A phenylalanine on a helix of the target, the transcriptional regulatory protein FixJ from Brevundimonas mediterranea, is the only aromatic residue in a site of small, aliphatic and polar side chains. The binder is a helical miniprotein of 70 residues. All structures and binding effects described here are inferred by computation, not observed.

Target sequence: MMVAPLVLLVDDDPAVAQSVAFALETEGFRVRRYGSAEALLEAVEDRVGEGAGLRAARCLVLDYHLPGLDGLALLNRLRAASLAGGAILITTHPRRGVCEDAARVGAVLLEKPLIGGALLEAVRDACGLSRLASEP

Starting binder: SRERELANKARLEGFLAGLQALIDNGDPPSAESLEAMYQTFVDFIRRHMTDPDIIEEMLDEFDEVASQIQ

In silico complex, binder last:
């Protein structure tokens, strides 16, 4: 039995979070959901409990427009805390500047509403699961 | 198979229970978020289910739960 890849999800809309988690869990991913950037950062800092396991996350799905600390700032903080998962930023209105910022930090940008196909492909890529070079 | 179809039905029922819980807790989704939930639900059906009677039942149940949202 292979360990399901862990995805961390930050979005303050619980309906969006439920839909994303459902789509990903259906496809064999394990999802941990956080309603704010601060909640995830606090969990990461709890090095005895939950935080130790979070560094195994293969993918980070971050809402770009979070109240308080935005998604780019959150990503920088997570990387400084040794979370090396592939990064996906989600937004309602991708402007050119947002697209360029995502590219600069090596994050994939997806537009809300998250249609299952694009989300699943991006998550598989971020987890390194769509690479066929390591499989026949 | 029939067991897989029933397991998938149970997954959809769990999704609906989650939607019901949001409504019951006074945190119903916005119209935009509800539309996204509907598309997720339909995408699952399209990809994983084949029994037309179960599909109709699940779509009807989604509509019934969603009708509680004003």
């Amino acid at each position: 039995m292979m360990v399901a890849p862990l995805v961390l999800l930050v979005d303050d809309d619980p309906a969006v979070a439920q839909s994303v988690a459902f789509a990903l869990e259906t496809e064999g991913f394990r999802v941990r959901r956080y309603g704010s950037a601060e909640a995830l950062l606090e969990a990461v800092e709890d090095r005895v409990g939950e935080g130790a396991g979070l560094r195994a996350a293969r993918c980070l799905v971050l809402d770009y427009h979070l109240p308080g600390l935005d998604g780019l700032a959150l990503l920088n903080r997570l990387r400084a805390a040794s979370l090396a998962g592939g990064a996906i930023l989600i937004t309602t209105h991708p402007r050119r500047g947002v697209c360029e910022d995502a590219a600069r930090v090596g994050a994939v940008l997806l537009e809300k509403p998250l249609i299952g196909g694009a989300l699943l492909e991006a998550v598989r890529d971020a987890c390194g699961l769509s690479r066929l070079a390591s499989e026949p | 198979s029939r067991e897989r179809e029933l397991a998938n039905k149970a997954r959809l029922e769990g999704f609906l229970a989650g939607l019901q819980a949001l409504i019951d807790n006074g945190d119903p989704p916005s119209a935009e978020s509800l539309e996204a939930m509907y598309q997720t639900f339909v995408d699952f059906i399209r990809r994983h289910m084949t029994d037309p009677d179960i599909i109709e039942e699940m779509l009807d149940e989604f509509d019934e739960v969603a009708s509680q949202i004003q």

That phenylalanine is the target's Phe22. The binder approaches the site with its first two helices. Each candidate is made from, and compared with, the best design so far, called the reference. Edits always refer to binder residues.

The first candidate changes Arg11 to Lys and Gly18 to Ser, both in helix 1. Arg11 grazes the target's Phe22 and Thr26, and Gly18 grazes its Gln18. For this variant, the interface is predicted to bind better. Lys11 rests against Phe22, Ser18 against Gln18, and the binder's Pro29 reaches target Ala15, although binder Phe15 loses a backbone hydrogen bond to Gln18. Closer packing may explain the gain, but neither edit can be credited alone. Both are carried into the new reference.

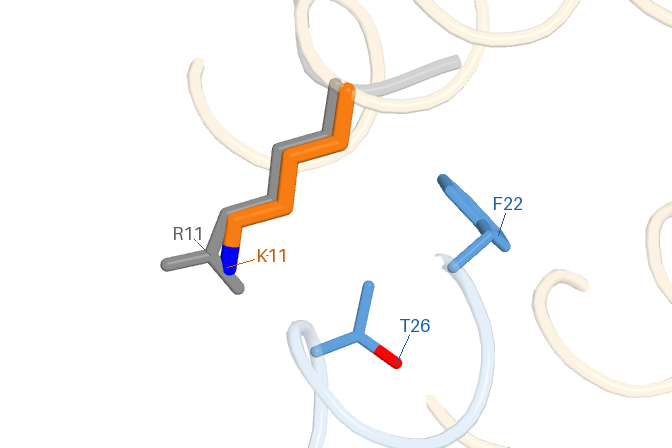
Arg11 to Lys, with the old side chain gray, the new one orange, and target residues Phe22 and Thr26 blue. Here and below, any dashes link polar atoms that lie close in one sampled model; the description keeps to bonds found in a majority of the models.

The next edits are Phe15 to Thr in helix 1 and Phe44 to Ser in helix 2. Phe15 lies across the target's Gln18, Ser19 and Phe22, while Phe44 covers Phe22 and Thr26. On the matter of these edits, predicted binding suffers greatly. No reliable pose emerges, probably because small polar side chains cannot replace the rings around the target's phenylalanine.

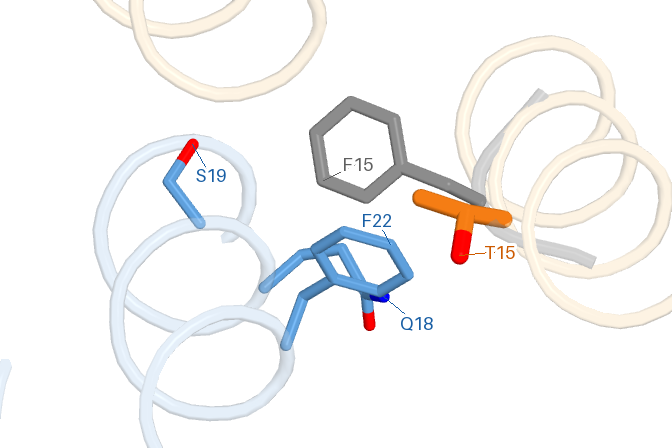
Phe15 to Thr, overlaid on the reference pose, with target Gln18, Ser19 and Phe22.

In helix 2, Ser33 to His is paired with Arg47 to Lys. Ser33 hydrogen-bonds to the target's Asp13. Arg47, which initially forms a salt bridge with target Glu27, only brushes that residue and its surroundings in the reference. Upon these edits, the modelled complex forms far less readily. Its geometry is uncertain. Histidine may be too bulky for the serine's place, though Lys47 could also be responsible.

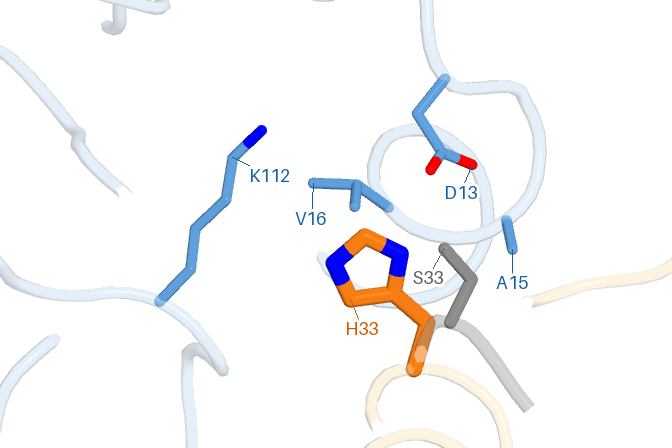
Ser33 to His, with target Asp13, Ala15, Val16 and Lys112.

Another candidate combines Met37 to Tyr with Arg47 to Asn. Met37, in helix 2, lies against the target's Ala15 and Gln18, while Arg47 makes only glancing contact. This variant is predicted to bind far worse. Tyr37 keeps methionine's partners and adds a hydrogen bond to Gln18, while Asn47 has no lasting contact. The binder's Phe15 and Ser18 stop packing on Gln18, although other contacts appear. The rigid ring may disturb its neighbours, or the arginine may matter more than its contacts suggest.

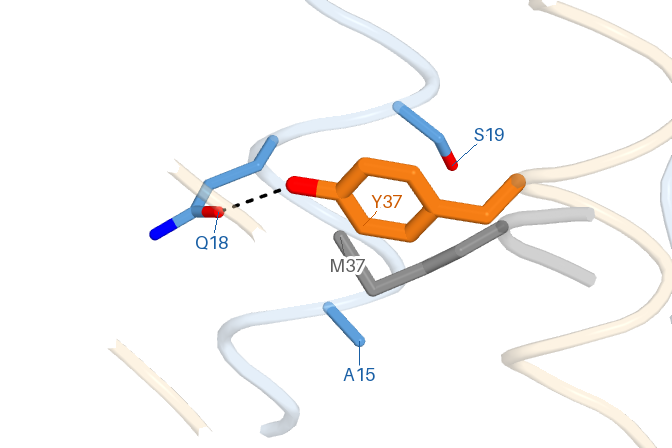
Met37 to Tyr, with target Ala15, Gln18 and Ser19.

Lys11 to Asn and Pro29 to Lys alter a helix residue that touches the target's Phe22 and a loop residue that touches its Ala15. With these edits, computed binding is essentially unaffected. Asn11 meets Phe22 and Thr26. Lys29 makes no stable contact, but the binder's Pro28 takes over at Ala15, which may compensate. The reference stays.

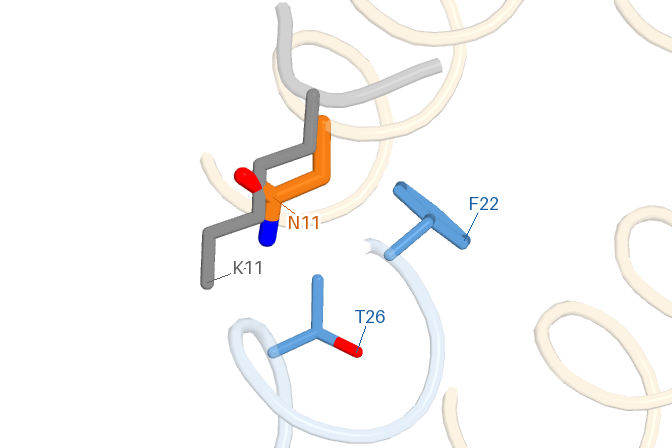
Lys11 to Asn, with target Phe22 and Thr26.

Next come Leu12 to Tyr and Met37 to His. Leu12, in helix 1, leans on the target's Phe22, and Met37 on its Ala15 and Gln18. Upon this pair of edits, the complex is predicted to form much less readily. No dependable pose is found. Both candidates with a ring at position 37 fare badly, suggesting that a flexible chain fits better, but each carries a second edit.

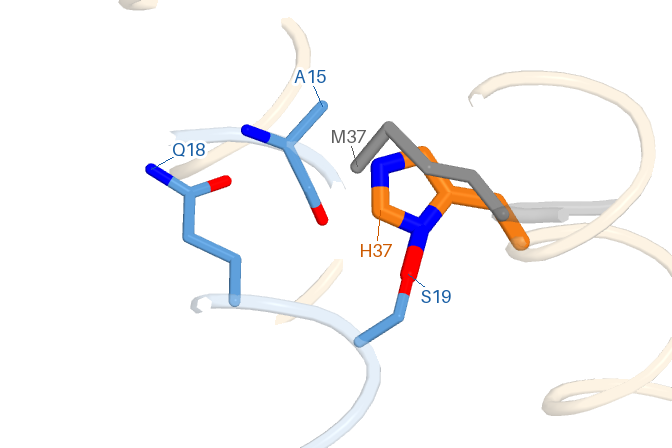
Met37 to His, with target Ala15, Gln18 and Ser19.

Ser18 to Gly removes the side chain resting on the target's Gln18, and His48 to Arg replaces a helix 2 residue that hydrogen-bonds to its Glu27. For this variant, predicted binding is about the same. Arg48 forms a salt bridge with Glu27 and a hydrogen bond to the backbone of target Thr26, while Gly18 scarcely reaches Gln18. A gain may be offsetting a loss, or both edits may matter little. Neither is retained here.

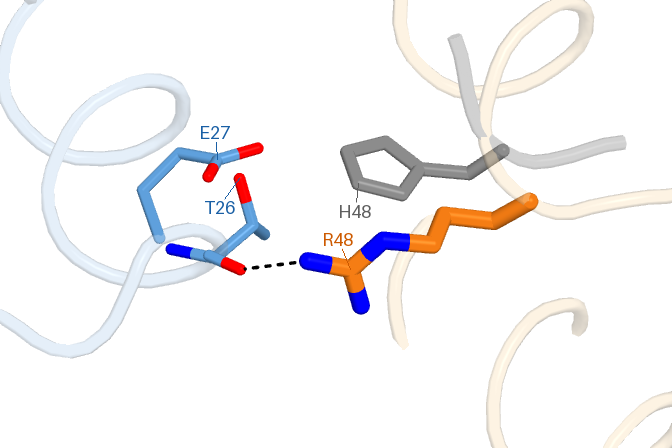
His48 to Arg, with target Thr26 and Glu27.

His48 to Arg is now combined with Ala36 to Leu. His48 bonds to the target's Glu27, and Ala36, in helix 2, just skims its Ser19 and Pro113. On the matter of this combination, predicted binding improves. Leu36 settles against target Val16, Ser19 and Leu114, and Arg48 again engages Glu27 and the Thr26 backbone. Leucine plausibly buries hydrophobic surface that alanine cannot reach, although it is not tested without the arginine. Both edits enter the reference.

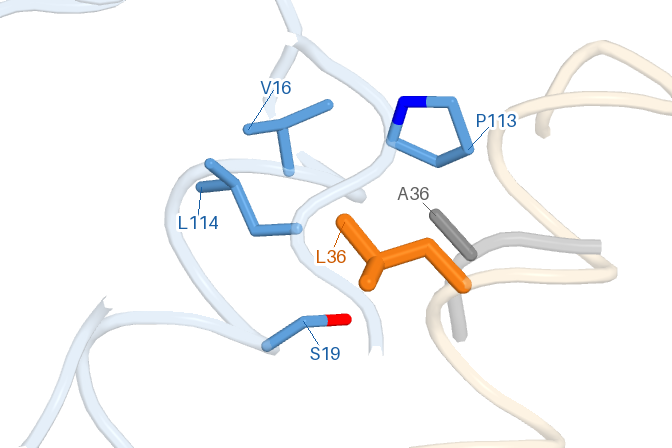
Ala36 to Leu, with target Val16, Ser19, Pro113 and Leu114.

Lys11 to Leu and Leu22 to Met both fall in helix 1, where Lys11 touches the target's Phe22 and Leu22 covers its Pro14 and Ala15. After these edits, the modelled complex forms about as readily as before. Each new side chain keeps the same partners. Since asparagine is also tolerated at position 11, a positive charge seems unnecessary there. The reference is unchanged.

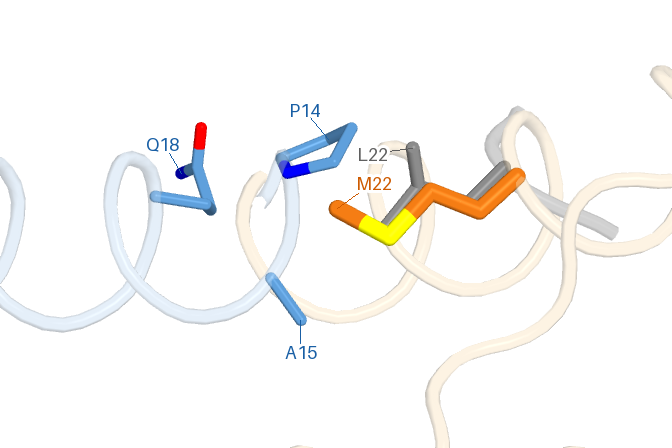
Leu22 to Met, with target Pro14, Ala15 and Gln18.

Leu22 to Met, over the target's Pro14 and Ala15, is next accompanied by Ala31 to Pro, at a helix 2 position with no consistent target contact. This variant is predicted to bind no differently. Met22 preserves the packing and Pro31 stays clear of the target, so the interface has little reason to change. Neither edit is kept.

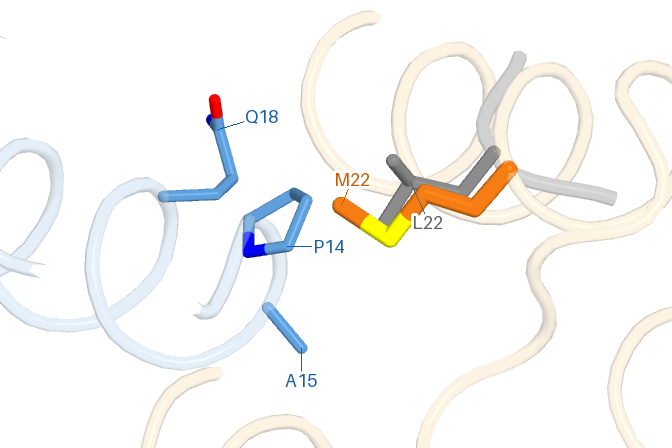
Leu22 to Met, beside the target's Pro14, Ala15 and Gln18.

Phe15 to Lys replaces the ring over the target's Gln18, Ser19 and Phe22, while Arg48 to Ala removes the side chain bonded to its Thr26 and Glu27. With these edits, computed binding suffers severely. The binder has no trustworthy placement. A charge is probably a poor substitute for the ring, and losing the salt bridge may add to the cost.

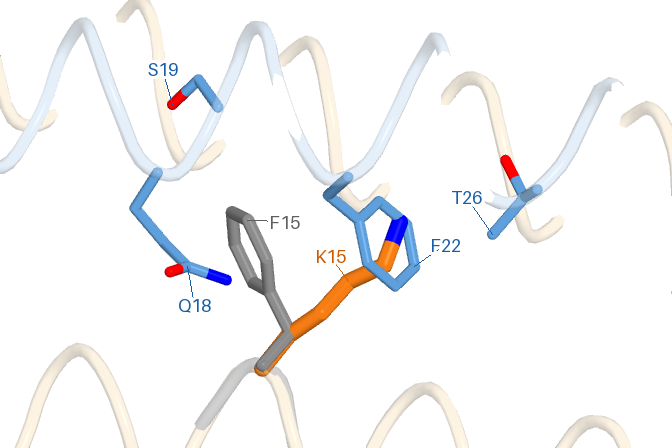
Phe15 to Lys, overlaid on the reference pose, with target Gln18, Ser19, Phe22 and Thr26.

Phe15 to Arg and Ser18 to Gln change neighbours on helix 1. Both original residues touch the target's Gln18, and Phe15 also meets its Ser19 and Phe22. Upon these edits, the complex is expected to form far less readily. The pose is unresolved. Long polar side chains may crowd this surface without reproducing the ring's packing.

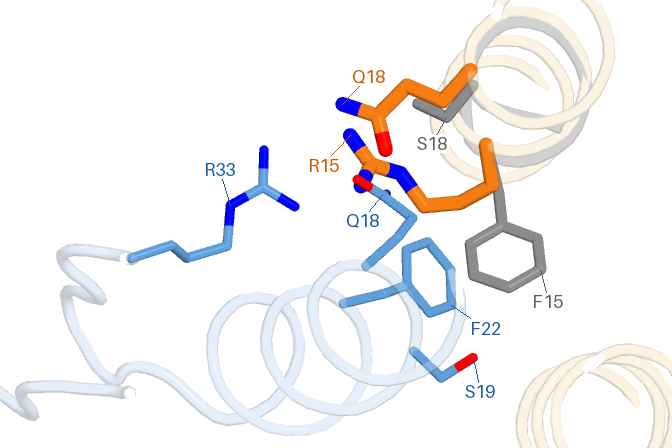
Phe15 to Arg and Ser18 to Gln, overlaid on the reference pose, with target Gln18, Ser19, Phe22 and Arg33.

Phe15 to Met and Phe44 to Glu replace the two rings that contact the target's Phe22. For this variant, the predicted interface is far weaker. No convincing arrangement is found. Methionine is hydrophobic but lacks a flat face, and glutamate may be unwelcome against Phe22 and near the target's Glu27. Their effects cannot be separated.

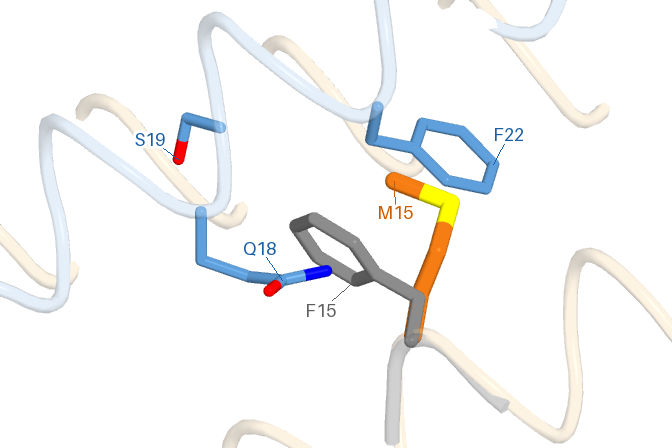
Phe15 to Met, overlaid on the reference pose, with target Gln18, Ser19 and Phe22.

A further candidate joins Leu22 to Met with Asp53 to Glu. Leu22 covers the target's Pro14 and Ala15, whereas Asp53, in helix 3, has no persistent contact. On the matter of these edits, predicted binding hardly changes. Met22 keeps both partners and Glu53 gains none, again suggesting that leucine and methionine are interchangeable at position 22. The reference stands.

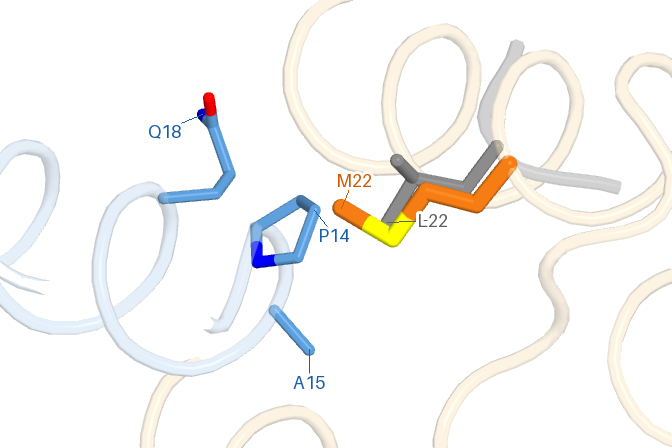
Leu22 to Met, shown against target Pro14, Ala15 and Gln18.

Phe44 to Tyr alters the ring on the target's Phe22 and Thr26, and Arg48 to Met replaces the partner of its Glu27 and Thr26 backbone. Upon these edits, the modelled complex forms about as readily. Tyr44 preserves the ring's contacts, and Met48 rests on Thr26. The salt bridge thus appears dispensable in this combination, perhaps because packing replaces it. The edits are not adopted.

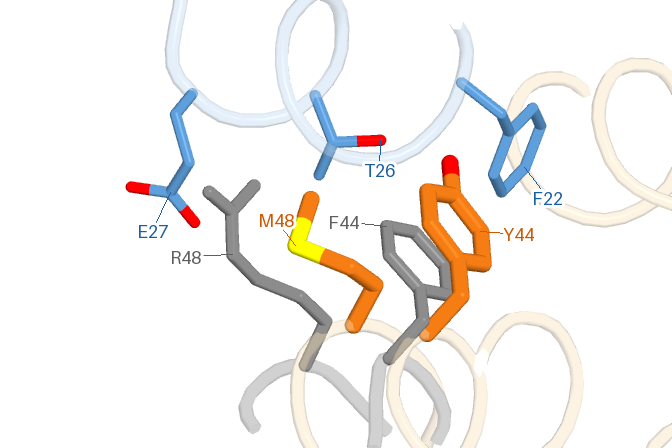
Phe44 to Tyr and Arg48 to Met, with target Phe22, Thr26 and Glu27.

Leu36 to Lys is paired with Arg48 to Lys. Leu36 sits against the target's Val16, Ser19 and Leu114, while Arg48 bonds to its Glu27 and Thr26 backbone. This variant is predicted to bind far worse. Lys36 touches the same residues, and Lys48 keeps the salt bridge but loses the backbone bond. Since the Met48 variant lacks that bond too, the likelier cause is the cost of placing a charge against the hydrophobic patch.

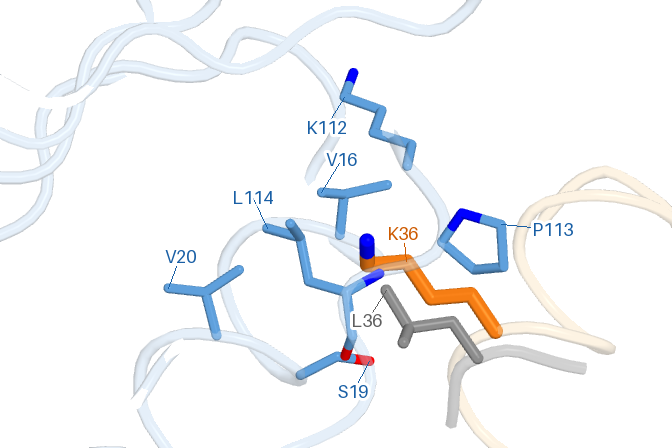
Leu36 to Lys, with target Val16, Ser19, Val20, Lys112, Pro113 and Leu114.

The best design overall carries Arg11 to Lys, Gly18 to Ser, Ala36 to Leu and His48 to Arg. It is predicted to bind far better than the starting binder, with a confidently modelled interface.

Final binder: SRERELANKAKLEGFLASLQALIDNGDPPSAESLELMYQTFVDFIRRRMTDPDIIEEMLDEFDEVASQIQ

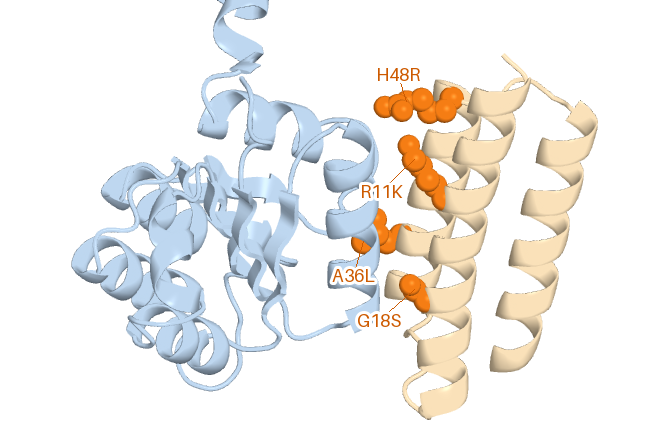
The final complex, with the target pale blue, the binder pale orange, and side chains that differ from the start as orange spheres.

Because the edits come in pairs, preferences at single positions remain inferences. The predictions favor aromatic packing around the target's Phe22, with phenylalanine at binder position 15 and phenylalanine or tyrosine at 44. They favor leucine at 36, against the target's Val16 and Leu114, and leucine or methionine at 22, over its Pro14 and Ala15. Binder Ser33 supplies a hydrogen bond to target Asp13, Met37 and Ser18 fit against target Gln18, and binder Gln39 and Thr40 add packing on the target's Ile115 and Ser19, respectively. Position 48 accepts arginine reaching target Glu27 or methionine resting on Thr26, while position 11 is permissive. The predictions argue against charged or small polar residues at 15 and 44, a charge at 36, and, less certainly, rings at 33 or 37 and replacement of Arg47.